The target is a bacterial ORF6N domain-containing protein, or possibly one domain of it. The site is a largely hydrophobic stretch of its C-terminal helices, edged with charged residues and adjoined by a segment near the N-terminus.

Target sequence: MDQLVPIEGIEAKILLIRGQKVMLDRDLAELYEVPTKRLNEQVKRNVKRFPEDFMFQLTKEERLEVVAICDHLKPLKHSSQLPYAFTEQGVLMLSSVLNSERAILVNIQIMRTFTKLRRILASHEDLRKKIEAMENKYDIQFKAVFDAIKSLMSPPTKE

Starting minibinder, 63 residues: QKSKKERREELKELREDLNDLKNLAEYYRKNSSHSPLEKRIFSQIISLIDYMFDIVDELEKKQ

Modelled complex:
């Protein structure tokens, strides 16, 4: 089971932003062994493949939050450019624009990591059912909070 | 009917459900020691549950 990158290293690069599981352009570029600028150029050339539910740019506030939580992102604190975040679907799309064997193989590992997380979160069905029961039982004013919790537990791709 | 007694009873029931939900989320966080991402997800869920406790506290003050 020897892989190009350790799965734990991929998991450490998955962030929670806007209630979604995402990875940053600089972390993906590192895994793919390409410069971040090169990755972003390919995305820009293929922007139609990256709708807003596949990719978005962090706000300054989101960058500060991420830097505060993740030690490996501390250098990002003073970057002049706000990073792009890619959802699971956005990462999958990157394999189609990066045309390298390493990008393909690393993306397979990343997709398997998202599948592992989806299976782990799905195994907490009793928590999800409790949240849904409470949502149906109590006042609408709590709906926004229940929706946020459900988003954190959901698979990145909505069916 | 939304009597003062019914509202108080509803808030008490909500607090009990939130406590159960938090205990469950904390159990899963404790058992996710091999997945830093899973641990972070449950920590955020617990924070949202605590925010709901704050809302309940405010509703109880409004009589």

The binder's first helix follows the target from H124 to F142, mixing leucine packing with salt bridges, while its second runs from target I14 and L117 to the nonpolar face between F142 and M153. Every structure and change in binding here is predicted, not measured.

In the computational screen, L18Y is predicted to weaken binding. Binder L18, in helix 1, rests against target M134, and the tyrosine variant cannot be docked reliably. The larger, more polar ring may not fit there.

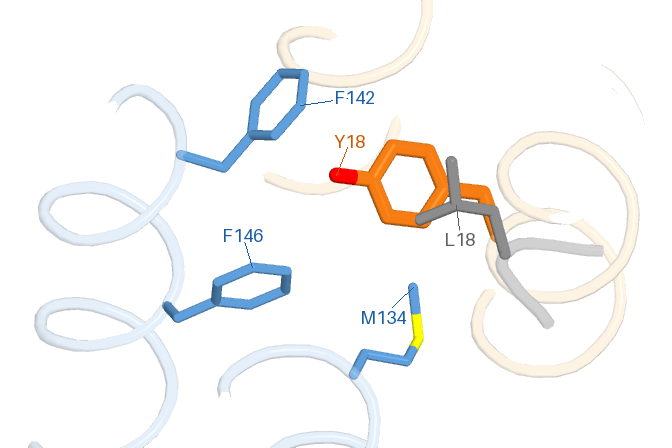
L18Y near target M134, F142 and F146, with the old side chain gray, the new one orange and target residues blue. Only one of the repeated predictions is pictured each time, with dashes for its possible hydrogen bonds; the text counts only contacts that most of the models share.

L18I with L37A is probably a wash. Isoleucine only grazes target M134, while alanine, early in helix 2, keeps the contact with target L117 and adds E11. Both positions seem to accept some nonpolar alternatives.

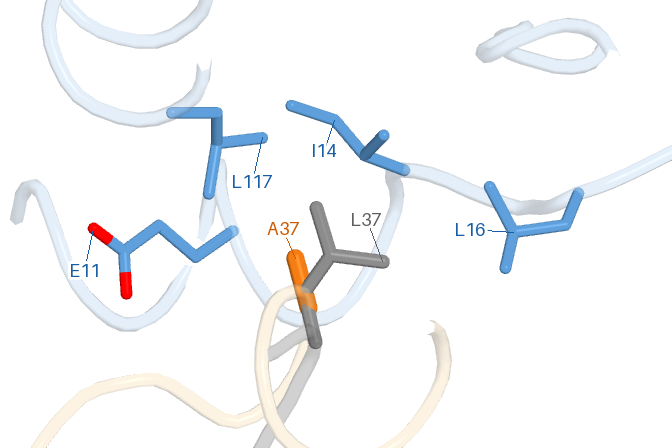
L37A beside target E11, I14, L16 and L117.

For L48I, the predicted outcome is no change in affinity. This helix 2 leucine touches target V145, A148 and I149, and isoleucine retains only I149. New contacts elsewhere, including a salt bridge from binder R7 to target D139, may compensate.

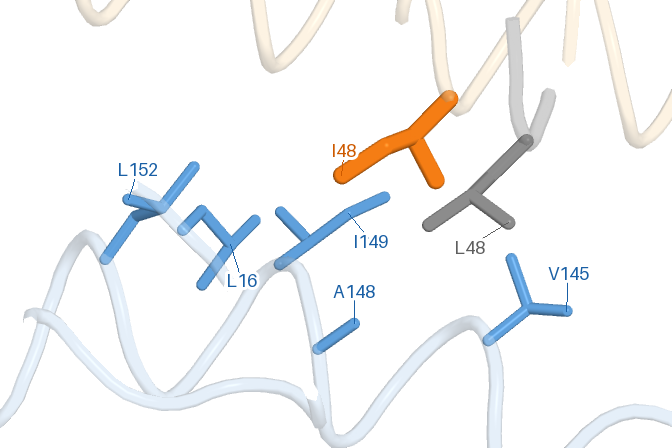
L48I with target V145, A148 and I149.

According to the prediction, Y28I with I45W makes the binder worse at holding the target. Binder Y28 lies against target H124, D126 and L127 and hydrogen bonds to D126, while binder I45 nestles among target I149, L152 and M153. No dependable complex emerges, and this design alone cannot apportion the blame.

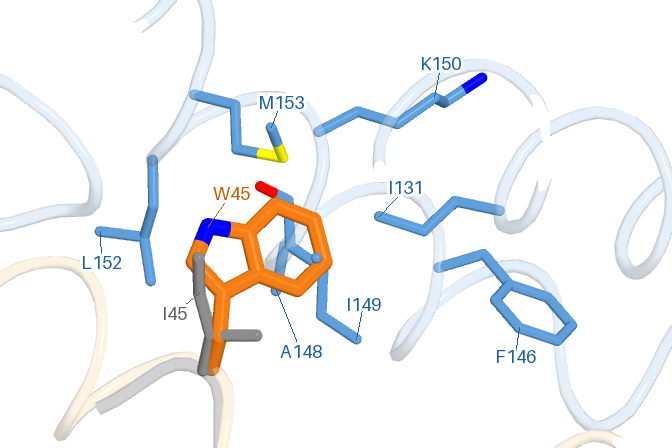
I45W laid onto the parent's pose, near target I149, L152 and M153.

Carrying D17P and D20K, the binder is expected to bind more weakly than the parent sequence. Binder D17 forms salt bridges with target K130 and K137 and a hydrogen bond with Y138; binder D20 just brushes K130. The new placement is uncertain, but proline could distort helix 1 while removing those bonds, and lysine could repel the target's lysines.

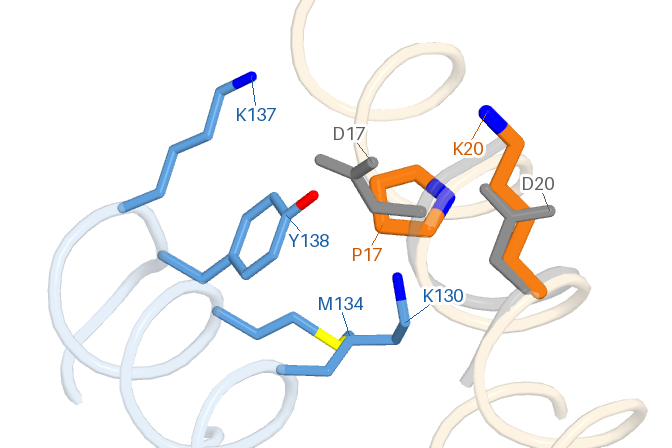
D17P and D20K opposite target K130, M134, K137 and Y138.

Screened alone, I45W is predicted to weaken binding, again without a trustworthy pose. It therefore does harm without Y28I, presumably because the indole is too bulky for the space isoleucine fills among target I149, L152 and M153.

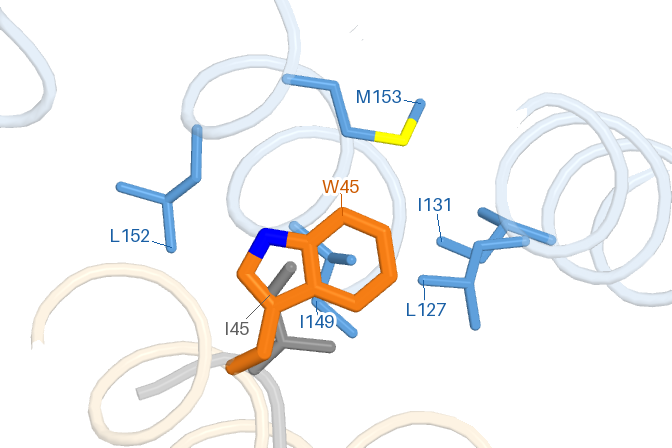
I45W among target L127, I131, I149, L152 and M153.

L37K is a probable impairment. The leucine leans on target L117, and the lysine variant has no well-defined placement. Since alanine passes here alongside L18I, charge in a mostly nonpolar setting is a likelier problem than the loss of leucine.

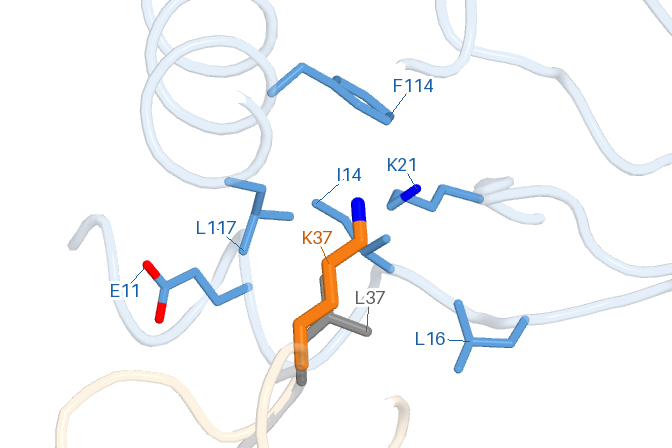
L37K overlaid on the parent's pose, near target I14, L16, K21 and L117.

For P36Y with E38M, affinity is predicted to stay about level. Binder P36 skims target E11, and tyrosine finds no lasting partner. Methionine keeps glutamate's contact with target I120 and exchanges a hydrogen bond to H124 for packing against L121.

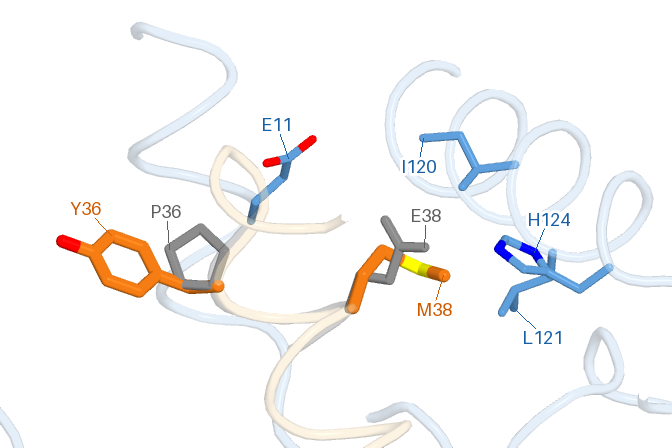
P36Y and E38M with target E11, I120, L121 and H124.

By the prediction, E13D leaves the binder no better or worse at holding the target. The shorter acid loses its packing and salt bridge with target K137 but keeps the backbone hydrogen bond to Y138. That bridge seems dispensable, perhaps because binder D17 also engages the same lysine.

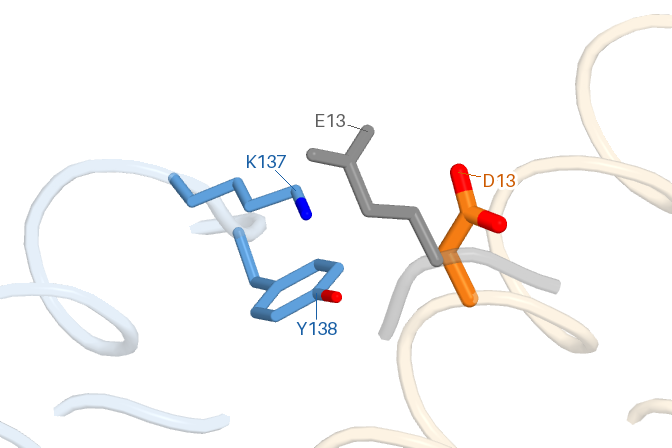
E13D beside target K137 and Y138.

With L14M and K39R, modelled binding is much like that of the parent sequence. Binder L14 sits against target Y138 and F142, whereas binder K39 has no consistent partner. The variant's pose is uncertain, so contacts cannot explain the tie.

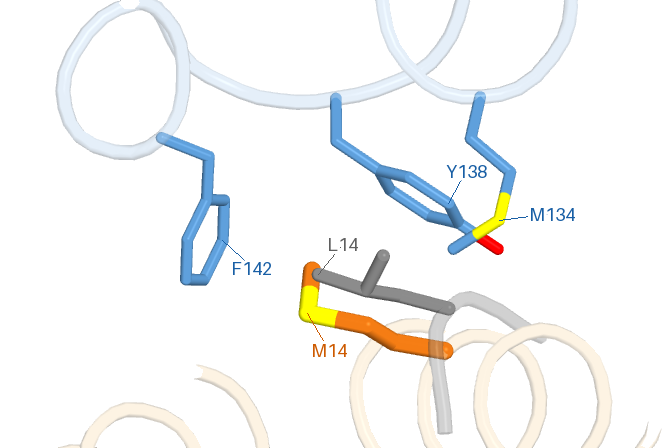
L14M near target M134, Y138 and F142.

E10G with Y28H is predicted to leave binding unchanged. Glycine gives up most of the contact with target Y138. Histidine loses target L127 but still meets H124 and hydrogen bonds to D126, which may be the important part of the tyrosine's job.

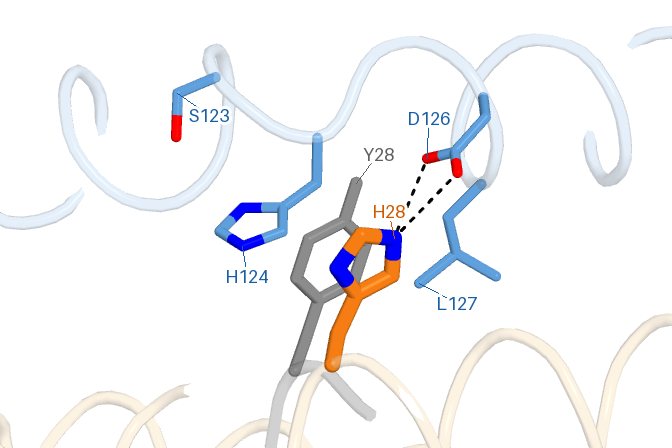
Y28H with target H124, D126 and L127.

L37A with F53L is probably a setback, and the complex cannot be modelled with confidence. In the parent, L37 touches target L117, while F53 makes no persistent target contact. The earlier tolerance of L37A casts suspicion on F53L, perhaps through the binder's own fold, but neither replacement is tested alone.

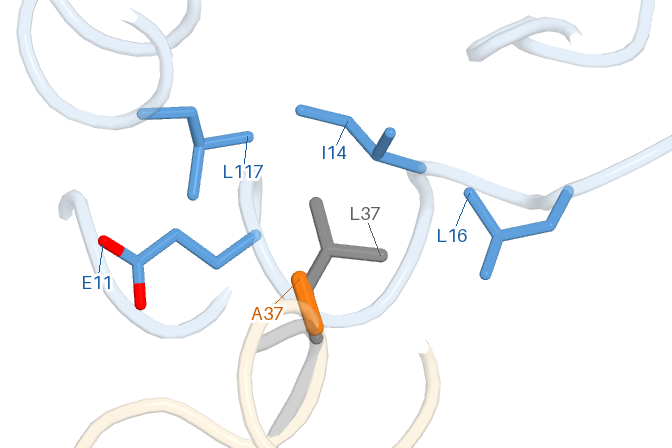
L37A superimposed on the parent's pose, near target E11, I14, L16 and L117.

For R40Q, the predicted outcome is a large gain of affinity. The arginine, in helix 2, hydrogen bonds to the backbone of target I14. Glutamine instead bonds to the backbone of target L16, in a strand, and packs against L15, L16 and I69. Its shorter, neutral amide plausibly suits a strand edge and lets this end of the helix settle closer. Binder P36 now meets target A12, L15 and C70, although binder E38 loses its packing on target I120 and its bond to H124. R40Q enters the parent sequence.

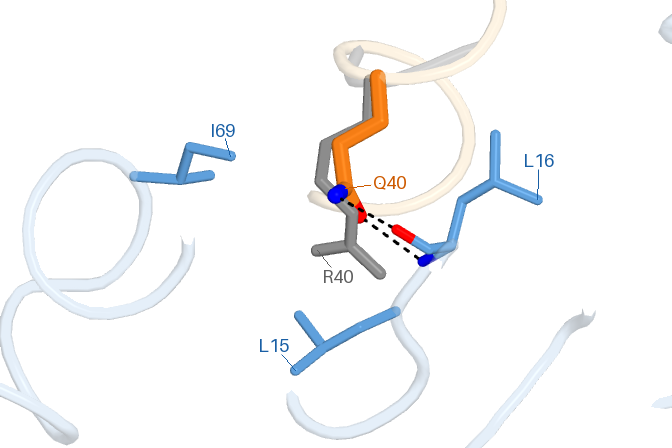
R40Q with target L15, L16 and I69, the old binder laid onto the new pose.

According to the prediction, L37F neither tightens nor loosens the binder's hold. In the new parent, L37 contacts target I14, L16, K21 and L117 and shares a main-chain hydrogen bond with I14. Phenylalanine preserves all this and adds target L15, and binder I41 reaches target L16. There appears to be room for a ring, but little reward.

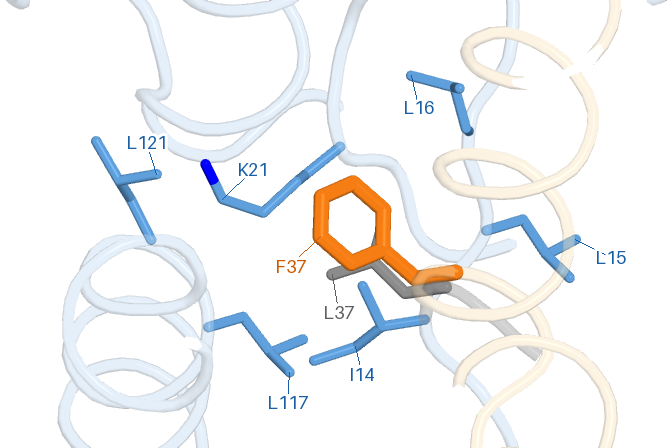
L37F among target I14, L15, L16, K21 and L117.

Carrying L24M and P36T, the binder is expected to bind more strongly than the parent sequence. Methionine, in helix 1, keeps target D126 and L127 and adds K130. Threonine retains proline's packing and gains hydrogen bonds to the backbone of target E11 and A12, plausibly because it has the amide hydrogen and hydroxyl that proline lacks. Nearby, binder loop residue H34 picks up target E8 and a main-chain bond to A12. Both replacements are carried forward, their separate shares unknown.

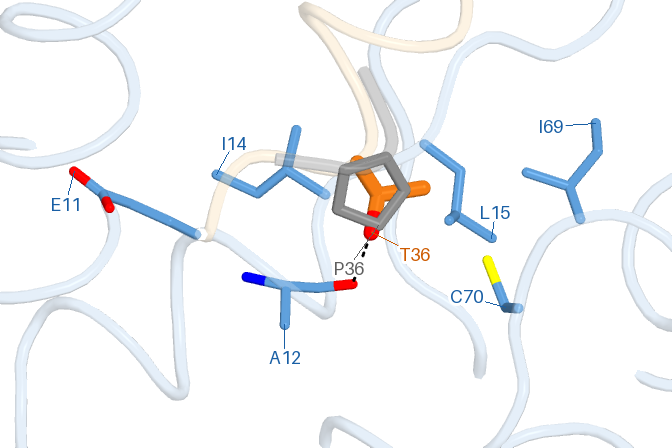
P36T beside target E11, A12, L15 and C70.

On this background, L14M alone is predicted to leave binding unchanged. Methionine reproduces leucine's packing on target Y138 and F142 and its backbone bond to Y138, while binder L21 loses touch with target M134. Either nonpolar side chain seems to serve.

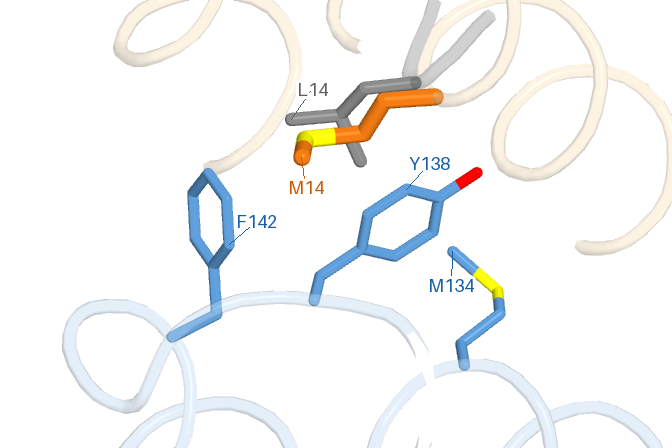
L14M facing target M134, Y138 and F142.

E10Y with E38L is a probable improvement. Tyrosine stays against target Y138 and adds a hydrogen bond to the backbone of D139. Binder E38 by now makes only glancing contacts, whereas leucine packs on target L117, I120 and L121, a sensible match for that greasy patch. Both join the parent sequence, and neither can be credited alone: E38M, also nonpolar, brings no gain in its earlier pairing.

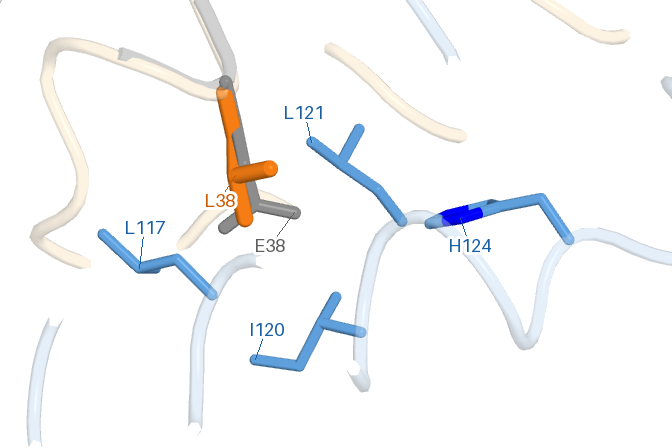
E38L with target L117, I120, L121 and H124.

For F42Y, no change in affinity is predicted. The helix 2 phenylalanine touches target H124 and L127. Tyrosine stays on H124 and hydrogen bonds to it but gives up L127, apparently an even trade, and the parent sequence stands.

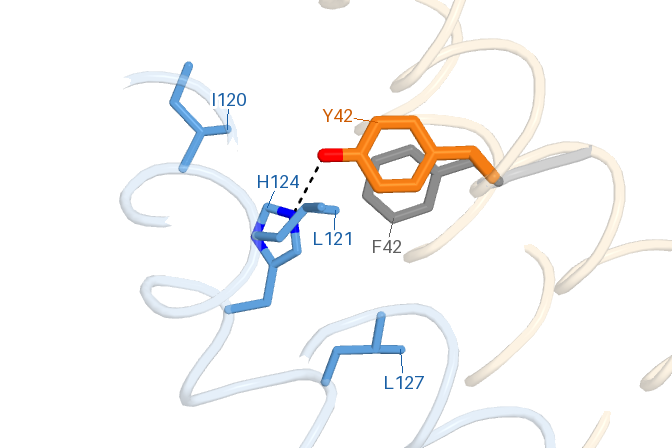
F42Y near target H124 and L127.

The best design overall carries E10Y, L24M, P36T, E38L and R40Q. Its interface is confidently modelled, and it is predicted to bind far better than the starting sequence.

Final sequence: QKSKKERREYLKELREDLNDLKNMAEYYRKNSSHSTLLKQIFSQIISLIDYMFDIVDELEKKQ

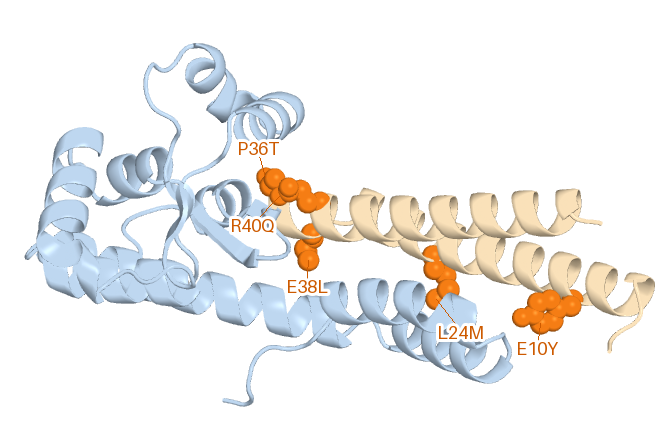
The final complex, target pale blue and binder pale orange, with side chains that differ from the start as orange spheres.

The predictions favor a nonpolar seam along the target's helices, supplied by binder L14, L18 and L21 in helix 1 and I41, F42, I45, L48 and M52 in helix 2. Along its edge, they are consistent with keeping an acid at binder position 17 for target K130 and K137, and a hydrogen-bonding ring at 28 for target D126.

The clearest preference is for glutamine at binder position 40, bonding to the target's strand at L16. Threonine at 36 with methionine at 24 is also favored, as is leucine at 38 with tyrosine at 10; each pair adds packing and hydrogen bonding to the target's backbone. Position 37 is best kept nonpolar. The predictions argue against bulky aromatics at 18 and 45, lysine at 37, and the pairs D17P with D20K and L37A with F53L.